# Mutating a nanobody against an EF-hand domain-containing protein

The target, an EF-hand domain-containing protein from a Deltaproteobacteria bacterium: MSIIDLTNMAMEDTFEATILPKGEEAKLRLINIVTGTDKNNEAYMMPFFESVDDPYCKEFGDYLPLPNSDMSPKKLNDSKNRINSFLAAFDIDGSKEIVIEEVRGNEGWAILGIGTDQSDQPVNKISRYSSGQ

The starting nanobody: EVQLVESGGGVVQPGGSLRLSCAASGSDDSISAMAWYRQAPGKQRELVALILRRGYTYSADSVKGRFTISRVNAKDTVYLQMNSLRPEDTALYYCYMFYFTPEYPDDYWGQGTLVTVSS

The two are predicted to dock like this:
Amino acid sequence: MSIIDLTNMAMEDTFEATILPKGEEAKLRLINIVTGTDKNNEAYMMPFFESVDDPYCKEFGDYLPLPNSDMSPKKLNDSKNRINSFLAAFDIDGSKEIVIEEVRGNEGWAILGIGTDQSDQPVNKISRYSSGQ
Amino acid sequence: EVQLVESGGGVVQPGGSLRLSCAASGSDDSISAMAWYRQAPGKQRELVALILRRGYTYSADSVKGRFTISRVNAKDTVYLQMNSLRPEDTALYYCYMFYFTPEYPDDYWGQGTLVTVSS
């Protein structure tokens, strides 16, 4: 007999990481910031986030090129604006050296979008950080 | 105390494949993120690929489509499958892991495993 019977095993009762809805504001917790340089030796930082309210939400990150003197005026301005919004949203003082270990766990709000990871699976992304007022 | 043990480095011809592995020992909790960095002689250490606990992944543009990061069986073990290797992939490859918890030191680095791609 060539039968596989899974009818008694509740095959649909599984846990998968959730994706928060596009366009909604979500409360996030900053879990780490990693830094690096791209193929052109230009520095960046990547903050990573989890949802404060949904423990099953898939973690995700943002990609923030750091300002440098080789950037075009528009790229430099966009870099600064997004970084300032991130810092303000997560109550991080950018007027002094940022100690990553001291800002882990900070909470903030952002409007989320949906993108894809390298396996073409959905993942949240930051559309914009919520700057408060 | 968490210790990272890397393996899988070696010498390979261009177009070849290698699989790196890294395991954390001494860990009591799930690690929040696992990553591979590399450093070629005379260059800065660069992030190659990163994977978060629930499957978020990132890969540098230079390796996208050729390298795949994975975690197997939700253990504190990370793999880097490296395909279509090129001479510019020659570097010392470091395992990196971090916990998200205020009770632990947050970042751990391996000692590195050498990958040499040469004809």

The site is mostly strands and loops. The binder's CDR2 covers target Met46, Phe48 and Glu59, while its CDR3 reaches target Ile31, Asn32 and Arg104. Numbering runs sequentially along each chain. All structures and mutation effects here are computed predictions, not measurements.

## Leu52Met + Tyr96Gly

What comes of lengthening a CDR2 side chain and removing a CDR3 ring?

Predicted affinity falls sharply, and no reliable binding pose emerges. Binder Leu52 had rested against target Phe48 and Glu59, while Tyr96 only grazed target Asn32. Glycine may deprive CDR3 of support, but either mutation could be responsible.

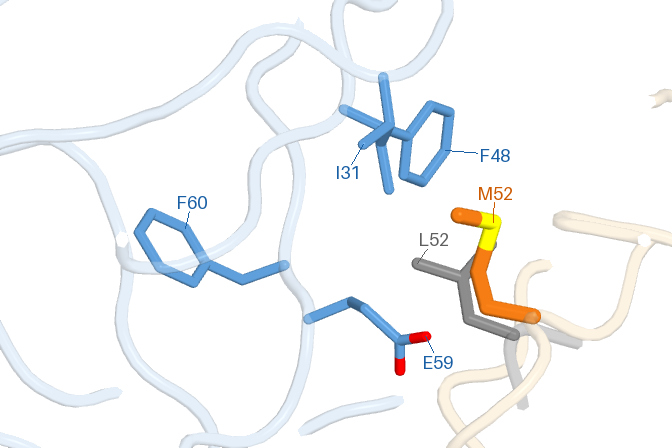
Leu52Met near target Ile31, Phe48, Glu59 and Phe60, with the old side chain gray, the new one orange and target residues blue. These views use one predicted model apiece and draw its polar contacts as dashes; a bond that most other predictions lack is treated as absent in the text.

## Ser59Thr + Tyr96Asn

How does this pair of polar substitutions fare?

It scores below the starting design, with an uncertain pose. Binder Ser59 had hydrogen-bonded to target Gln118. Threonine's extra methyl might crowd that bond, or asparagine might poorly replace the ring at 96.

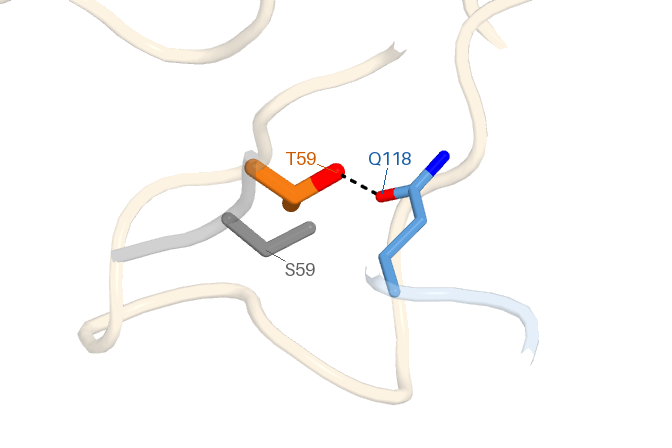
Ser59Thr beside target Gln118.

## Tyr96Phe

Does this tyrosine's hydroxyl matter?

Removing it raises predicted affinity, making this the working design. The ring now brushes target Val34 instead of Asn32. Binder Phe98 gains contact with Val34, and Tyr37 and Pro105 gain hydrogen bonds to target Thr35 and Arg104, although Arg54 loses its backbone bond to target Glu59. The benefit seems indirect, perhaps from CDR3 settling differently.

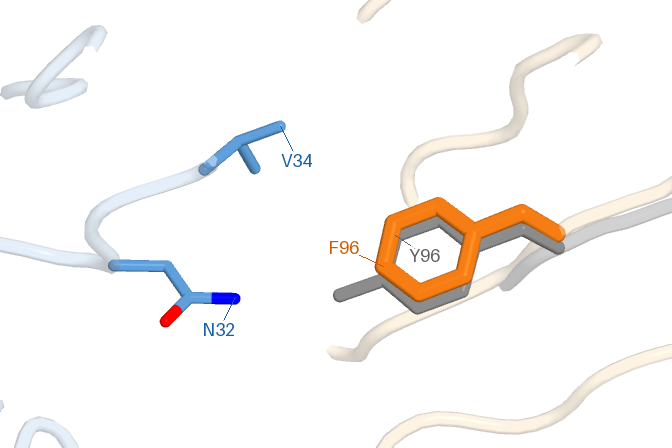
Tyr96Phe with target Asn32 and Val34.

## Gly55Gln + Ser59Gln + Tyr99Asp

What do two glutamines and an aspartate do?

The candidate scores far below the working design and cannot be placed reliably. Binder Gly55 had skimmed target Lys58 and Asp117, Ser59 had bonded to target Gln118, and Tyr99's backbone to target Arg104. Larger side chains may crowd CDR2, though no mutation is isolated.

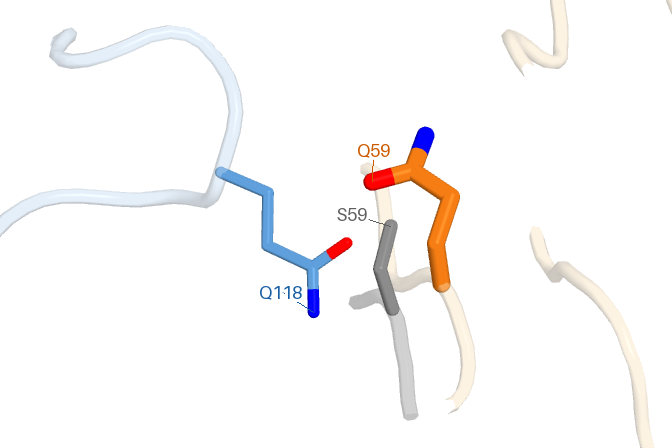
Ser59Gln beside target Gln118.

## Arg54Phe

What happens when a ring replaces this arginine?

Predicted affinity falls. Binder Arg54 had formed a salt bridge with target Glu59 and a hydrogen bond to the backbone of Pro55. Phenylalanine gives up both, adding contact with target Phe15 and Ala17 and a backbone bond to Glu59. In this setting, the gains apparently do not cover the losses.

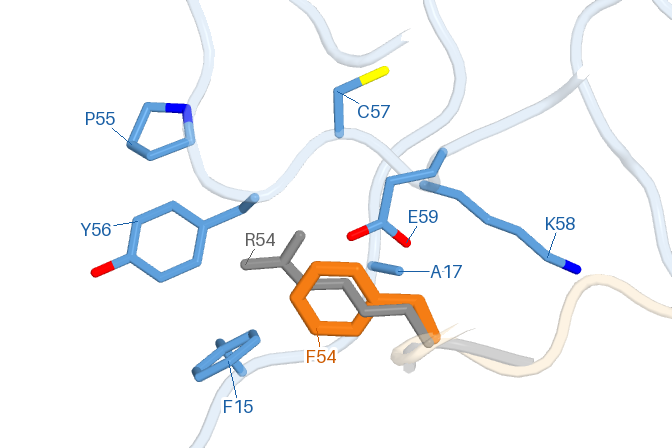
Arg54Phe among target Phe15, Ala17 and Pro55 through Glu59.

## Phe98Leu

How does a smaller hydrophobic residue do here?

It is expected to hurt badly, and the pose becomes unreliable. Binder Phe98 had lain against target Asn32, Val34 and Phe48. Leucine may be too small to span that patch in this working design.

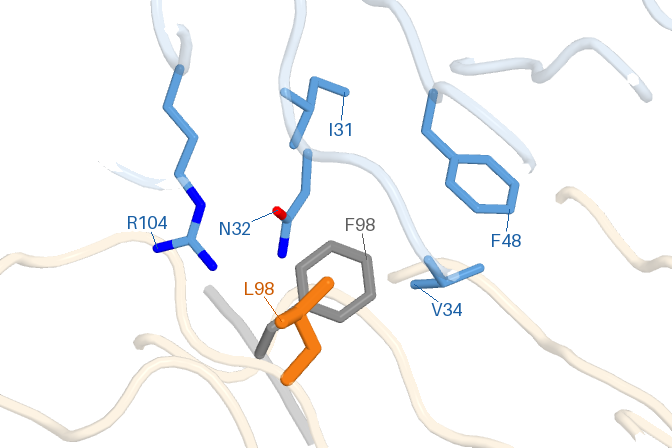
Phe98Leu with target Ile31, Asn32, Val34, Phe48 and Arg104.

## Ala33Met + Tyr58Phe

What follows from making both positions more hydrophobic?

Predicted affinity rises, and both mutations are kept. Binder Ala33 had no consistent contact, whereas methionine reaches target Val34 and Phe48. Phe58 stays against target Met46 and Tyr63 and adds Tyr44. Binder Leu50 also meets Val34, while Phe98 leaves it and the Tyr37 and Pro105 hydrogen bonds disappear. Fuller nonpolar coverage is a plausible cause, but neither mutation can claim it alone.

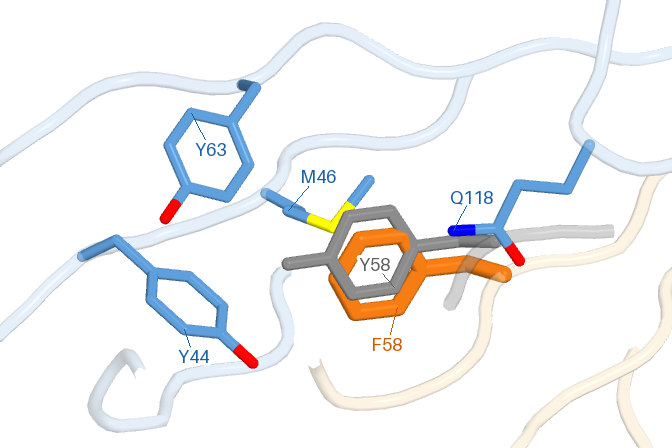
Tyr58Phe with target Tyr44, Met46, Tyr63 and Gln118.

## Arg54Phe + Phe98Leu + Phe100Arg

How do two earlier mutations behave alongside a new arginine?

The trio scores above the working design and replaces it. Binder Phe54 gives up the salt bridge to target Glu59 but adds contact with Phe15, Ala17 and Cys57. Leu98 retains target Ile31, Asn32 and Arg104. Arg100 trades the old ring's contacts, including Ile31 and Arg104, for a salt bridge to target Glu50, despite the like charge of nearby Arg29.

Arg54Phe and Phe98Leu each scored lower alone, but on an earlier design. Met33 now covers target Val34 and Phe48, perhaps making a ring at 98 unnecessary, so Arg100 cannot take sole credit.

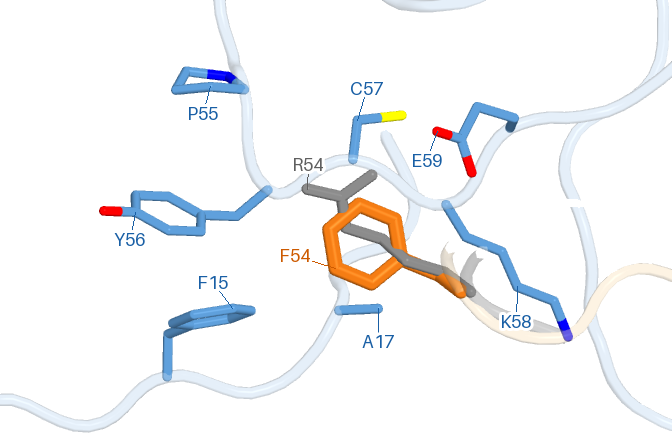
Arg54Phe among target Phe15, Ala17 and Pro55 through Glu59.

## Thr57Arg

What does a positive charge do at this position?

Predicted affinity holds about level, so threonine stays. Binder Thr57 only skims target Asp117, Gln118 and Ser119. Arginine brushes the latter two and forms no salt bridge, suggesting a peripheral position.

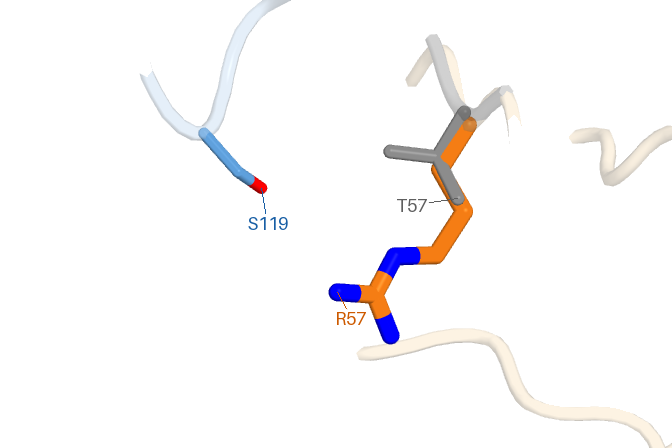
Thr57Arg near target Ser119.

## Met33Val + Leu50Tyr + Tyr56Val

What is the effect of shrinking two side chains and enlarging another?

The combination is expected to hurt. Binder Tyr50 keeps target Val34 and Phe48 and adds a hydrogen bond to Asn32, but Val33 no longer reaches that hydrophobic pair. Val56 meets only target Lys58, where tyrosine covered Phe48, Phe60, Asp117 and Val123. The lost packing probably outweighs the new bond.

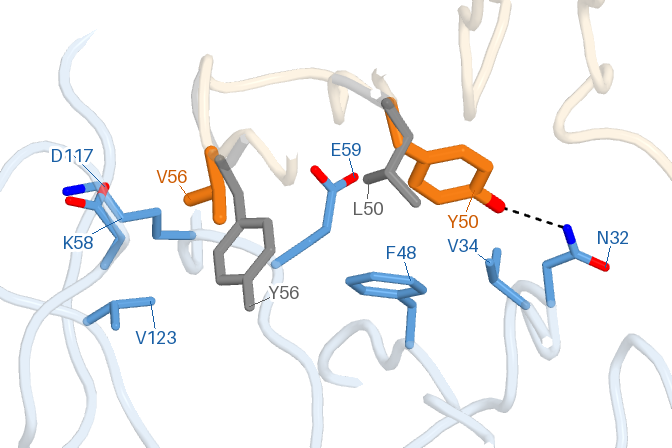
Tyr56Val and Leu50Tyr with target Asn32, Val34, Phe48, Lys58, Glu59, Asp117 and Val123.

## Leu52Phe

How does a ring compare with this leucine?

The two score about the same, and leucine remains. Binder Phe52 keeps target Phe48 and Glu59 and adds Ile31. However, binder Met33 loses Phe48 and Phe54 loses its packing against Glu59, so the changes may cancel.

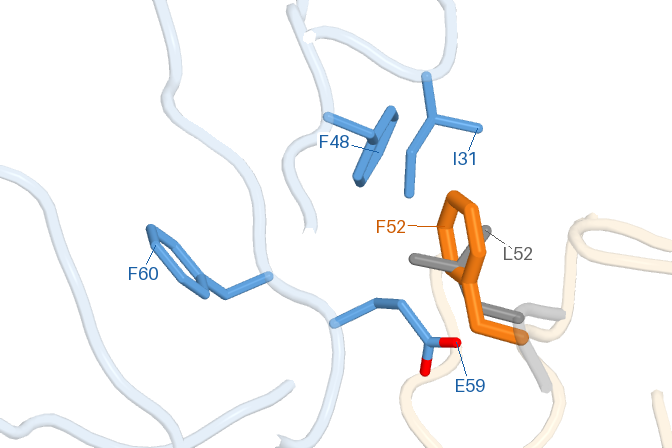
Leu52Phe with target Ile31, Phe48, Glu59 and Phe60.

## Leu50Arg + Phe58Val

What results from adding a charge and removing a ring in CDR2?

Predicted affinity drops steeply, with no dependable pose. Binder Leu50 had covered target Val34 and Phe48, a nonpolar surface unlikely to suit arginine. Valine probably cannot match Phe58's reach to target Tyr44, Met46 and Gln118.

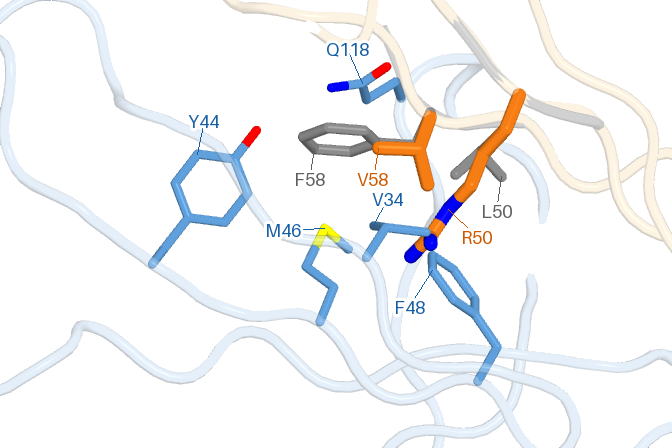
Leu50Arg and Phe58Val, laid onto the earlier design's pose, with target Val34, Tyr44, Met46, Phe48 and Gln118.

## Tyr56Phe + Asp107Glu

Do these conservative swaps register?

Predicted affinity hardly moves, and neither is kept. Binder Phe56 preserves contact with target Phe48, Phe60, Asp117 and Val123, suggesting that the ring matters more than the hydroxyl. Glu107 retains the salt bridge to target Arg104 and escapes the like charge of Glu101, without evident net benefit.

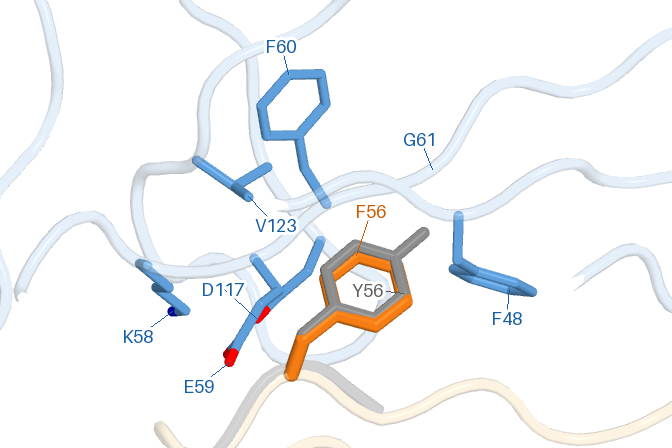
Tyr56Phe among target Phe48, Lys58 through Gly61, Asp117 and Val123.

## Pro102Lys

What does exchanging a CDR3 proline for lysine do?

It is expected to help, and it joins the working design. Neither residue touches the target consistently, so contacts do not explain the gain. Loop flexibility or overall charge might contribute.

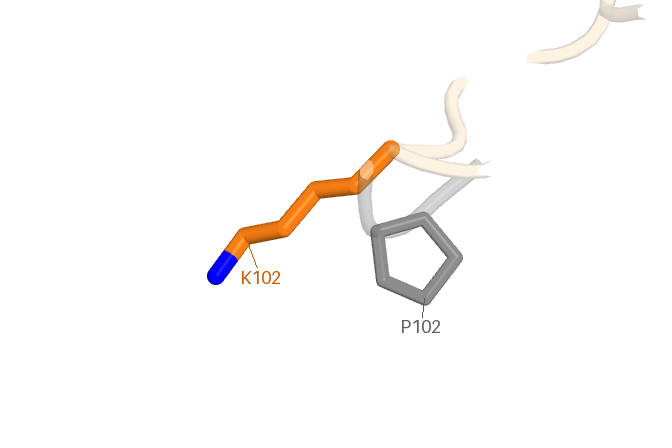
Pro102Lys, with no target residue close enough to draw.

## Ser32Asp + Leu52Glu + Asp107Gly

What happens when the binder's negative charges are redistributed?

The candidate scores far lower and has no trustworthy pose. Binder Ser32 had merely grazed target Ile31. Glu52 would put a charge against target Phe48 and beside the similarly charged Glu59, while Gly107 cannot keep the salt bridge to target Arg104. Both changes could contribute.

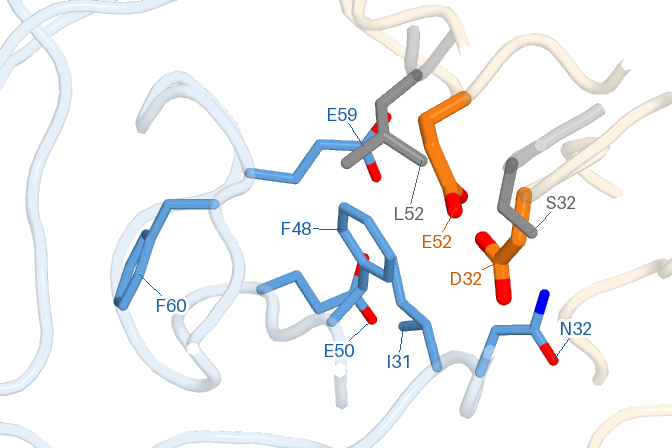
Leu52Glu and Ser32Asp with target Ile31, Asn32, Phe48, Glu50, Glu59 and Phe60.

## Leu52Thr + Phe58His + Leu98Met

How do two polar residues and a methionine fare?

Predicted affinity falls a long way. Binder Thr52 keeps its contacts and hydrogen-bonds to target Glu59. His58 bonds to target Tyr44 but loses packing against it and Gln118, and Met98 loses target Ile31. Binder Phe54 also leaves target Cys57. The new hydrogen bonds seem a poor exchange for close packing.

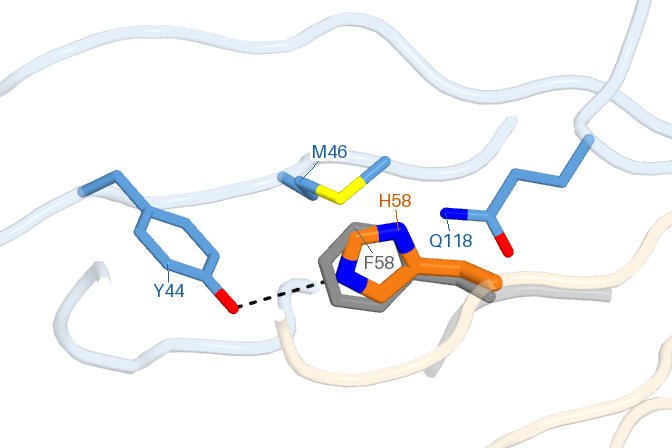
Phe58His with target Tyr44, Met46 and Gln118.

## The resulting design

The best design carries Ala33Met + Arg54Phe + Tyr58Phe + Tyr96Phe + Phe98Leu + Phe100Arg + Pro102Lys. It scores far above the start, and its interface is predicted with confidence.

Its sequence: EVQLVESGGGVVQPGGSLRLSCAASGSDDSISMMAWYRQAPGKQRELVALILRFGYTFSADSVKGRFTISRVNAKDTVYLQMNSLRPEDTALYYCFMLYRTKEYPDDYWGQGTLVTVSS

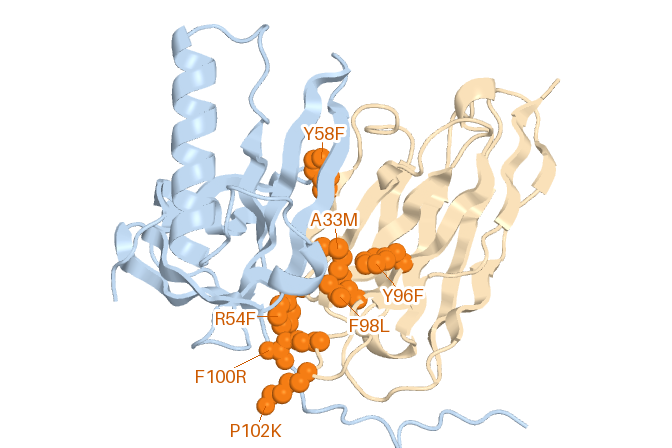
The final complex, with the target pale blue, the binder pale orange and side chains that differ from the start as orange spheres.

## What this target wants

The predictions favor a hydrophobic center, with binder Met33, Leu50 and leucine or phenylalanine at 52 over the target's Val34 and Phe48 patch. They also favor rings at binder 56, against target Phe48, Phe60 and Val123, and at 58, against target Tyr44 and Met46.

Around this center, the best design pairs binder Arg53 with target Glu50 and Glu59, Arg100 with Glu50, and Asp106 and Asp107 with Arg104. Binder Ser59 bonds to target Gln118, and both candidates that altered it scored lower. Phe96 and Lys102 are favored despite little direct contact, while Phe54 and Leu98 succeed only in combination with other mutations.

The predictions argue against charges at binder 50 and 52, and against shrinking or adding polarity to the central side chains, although that evidence comes from combined mutations.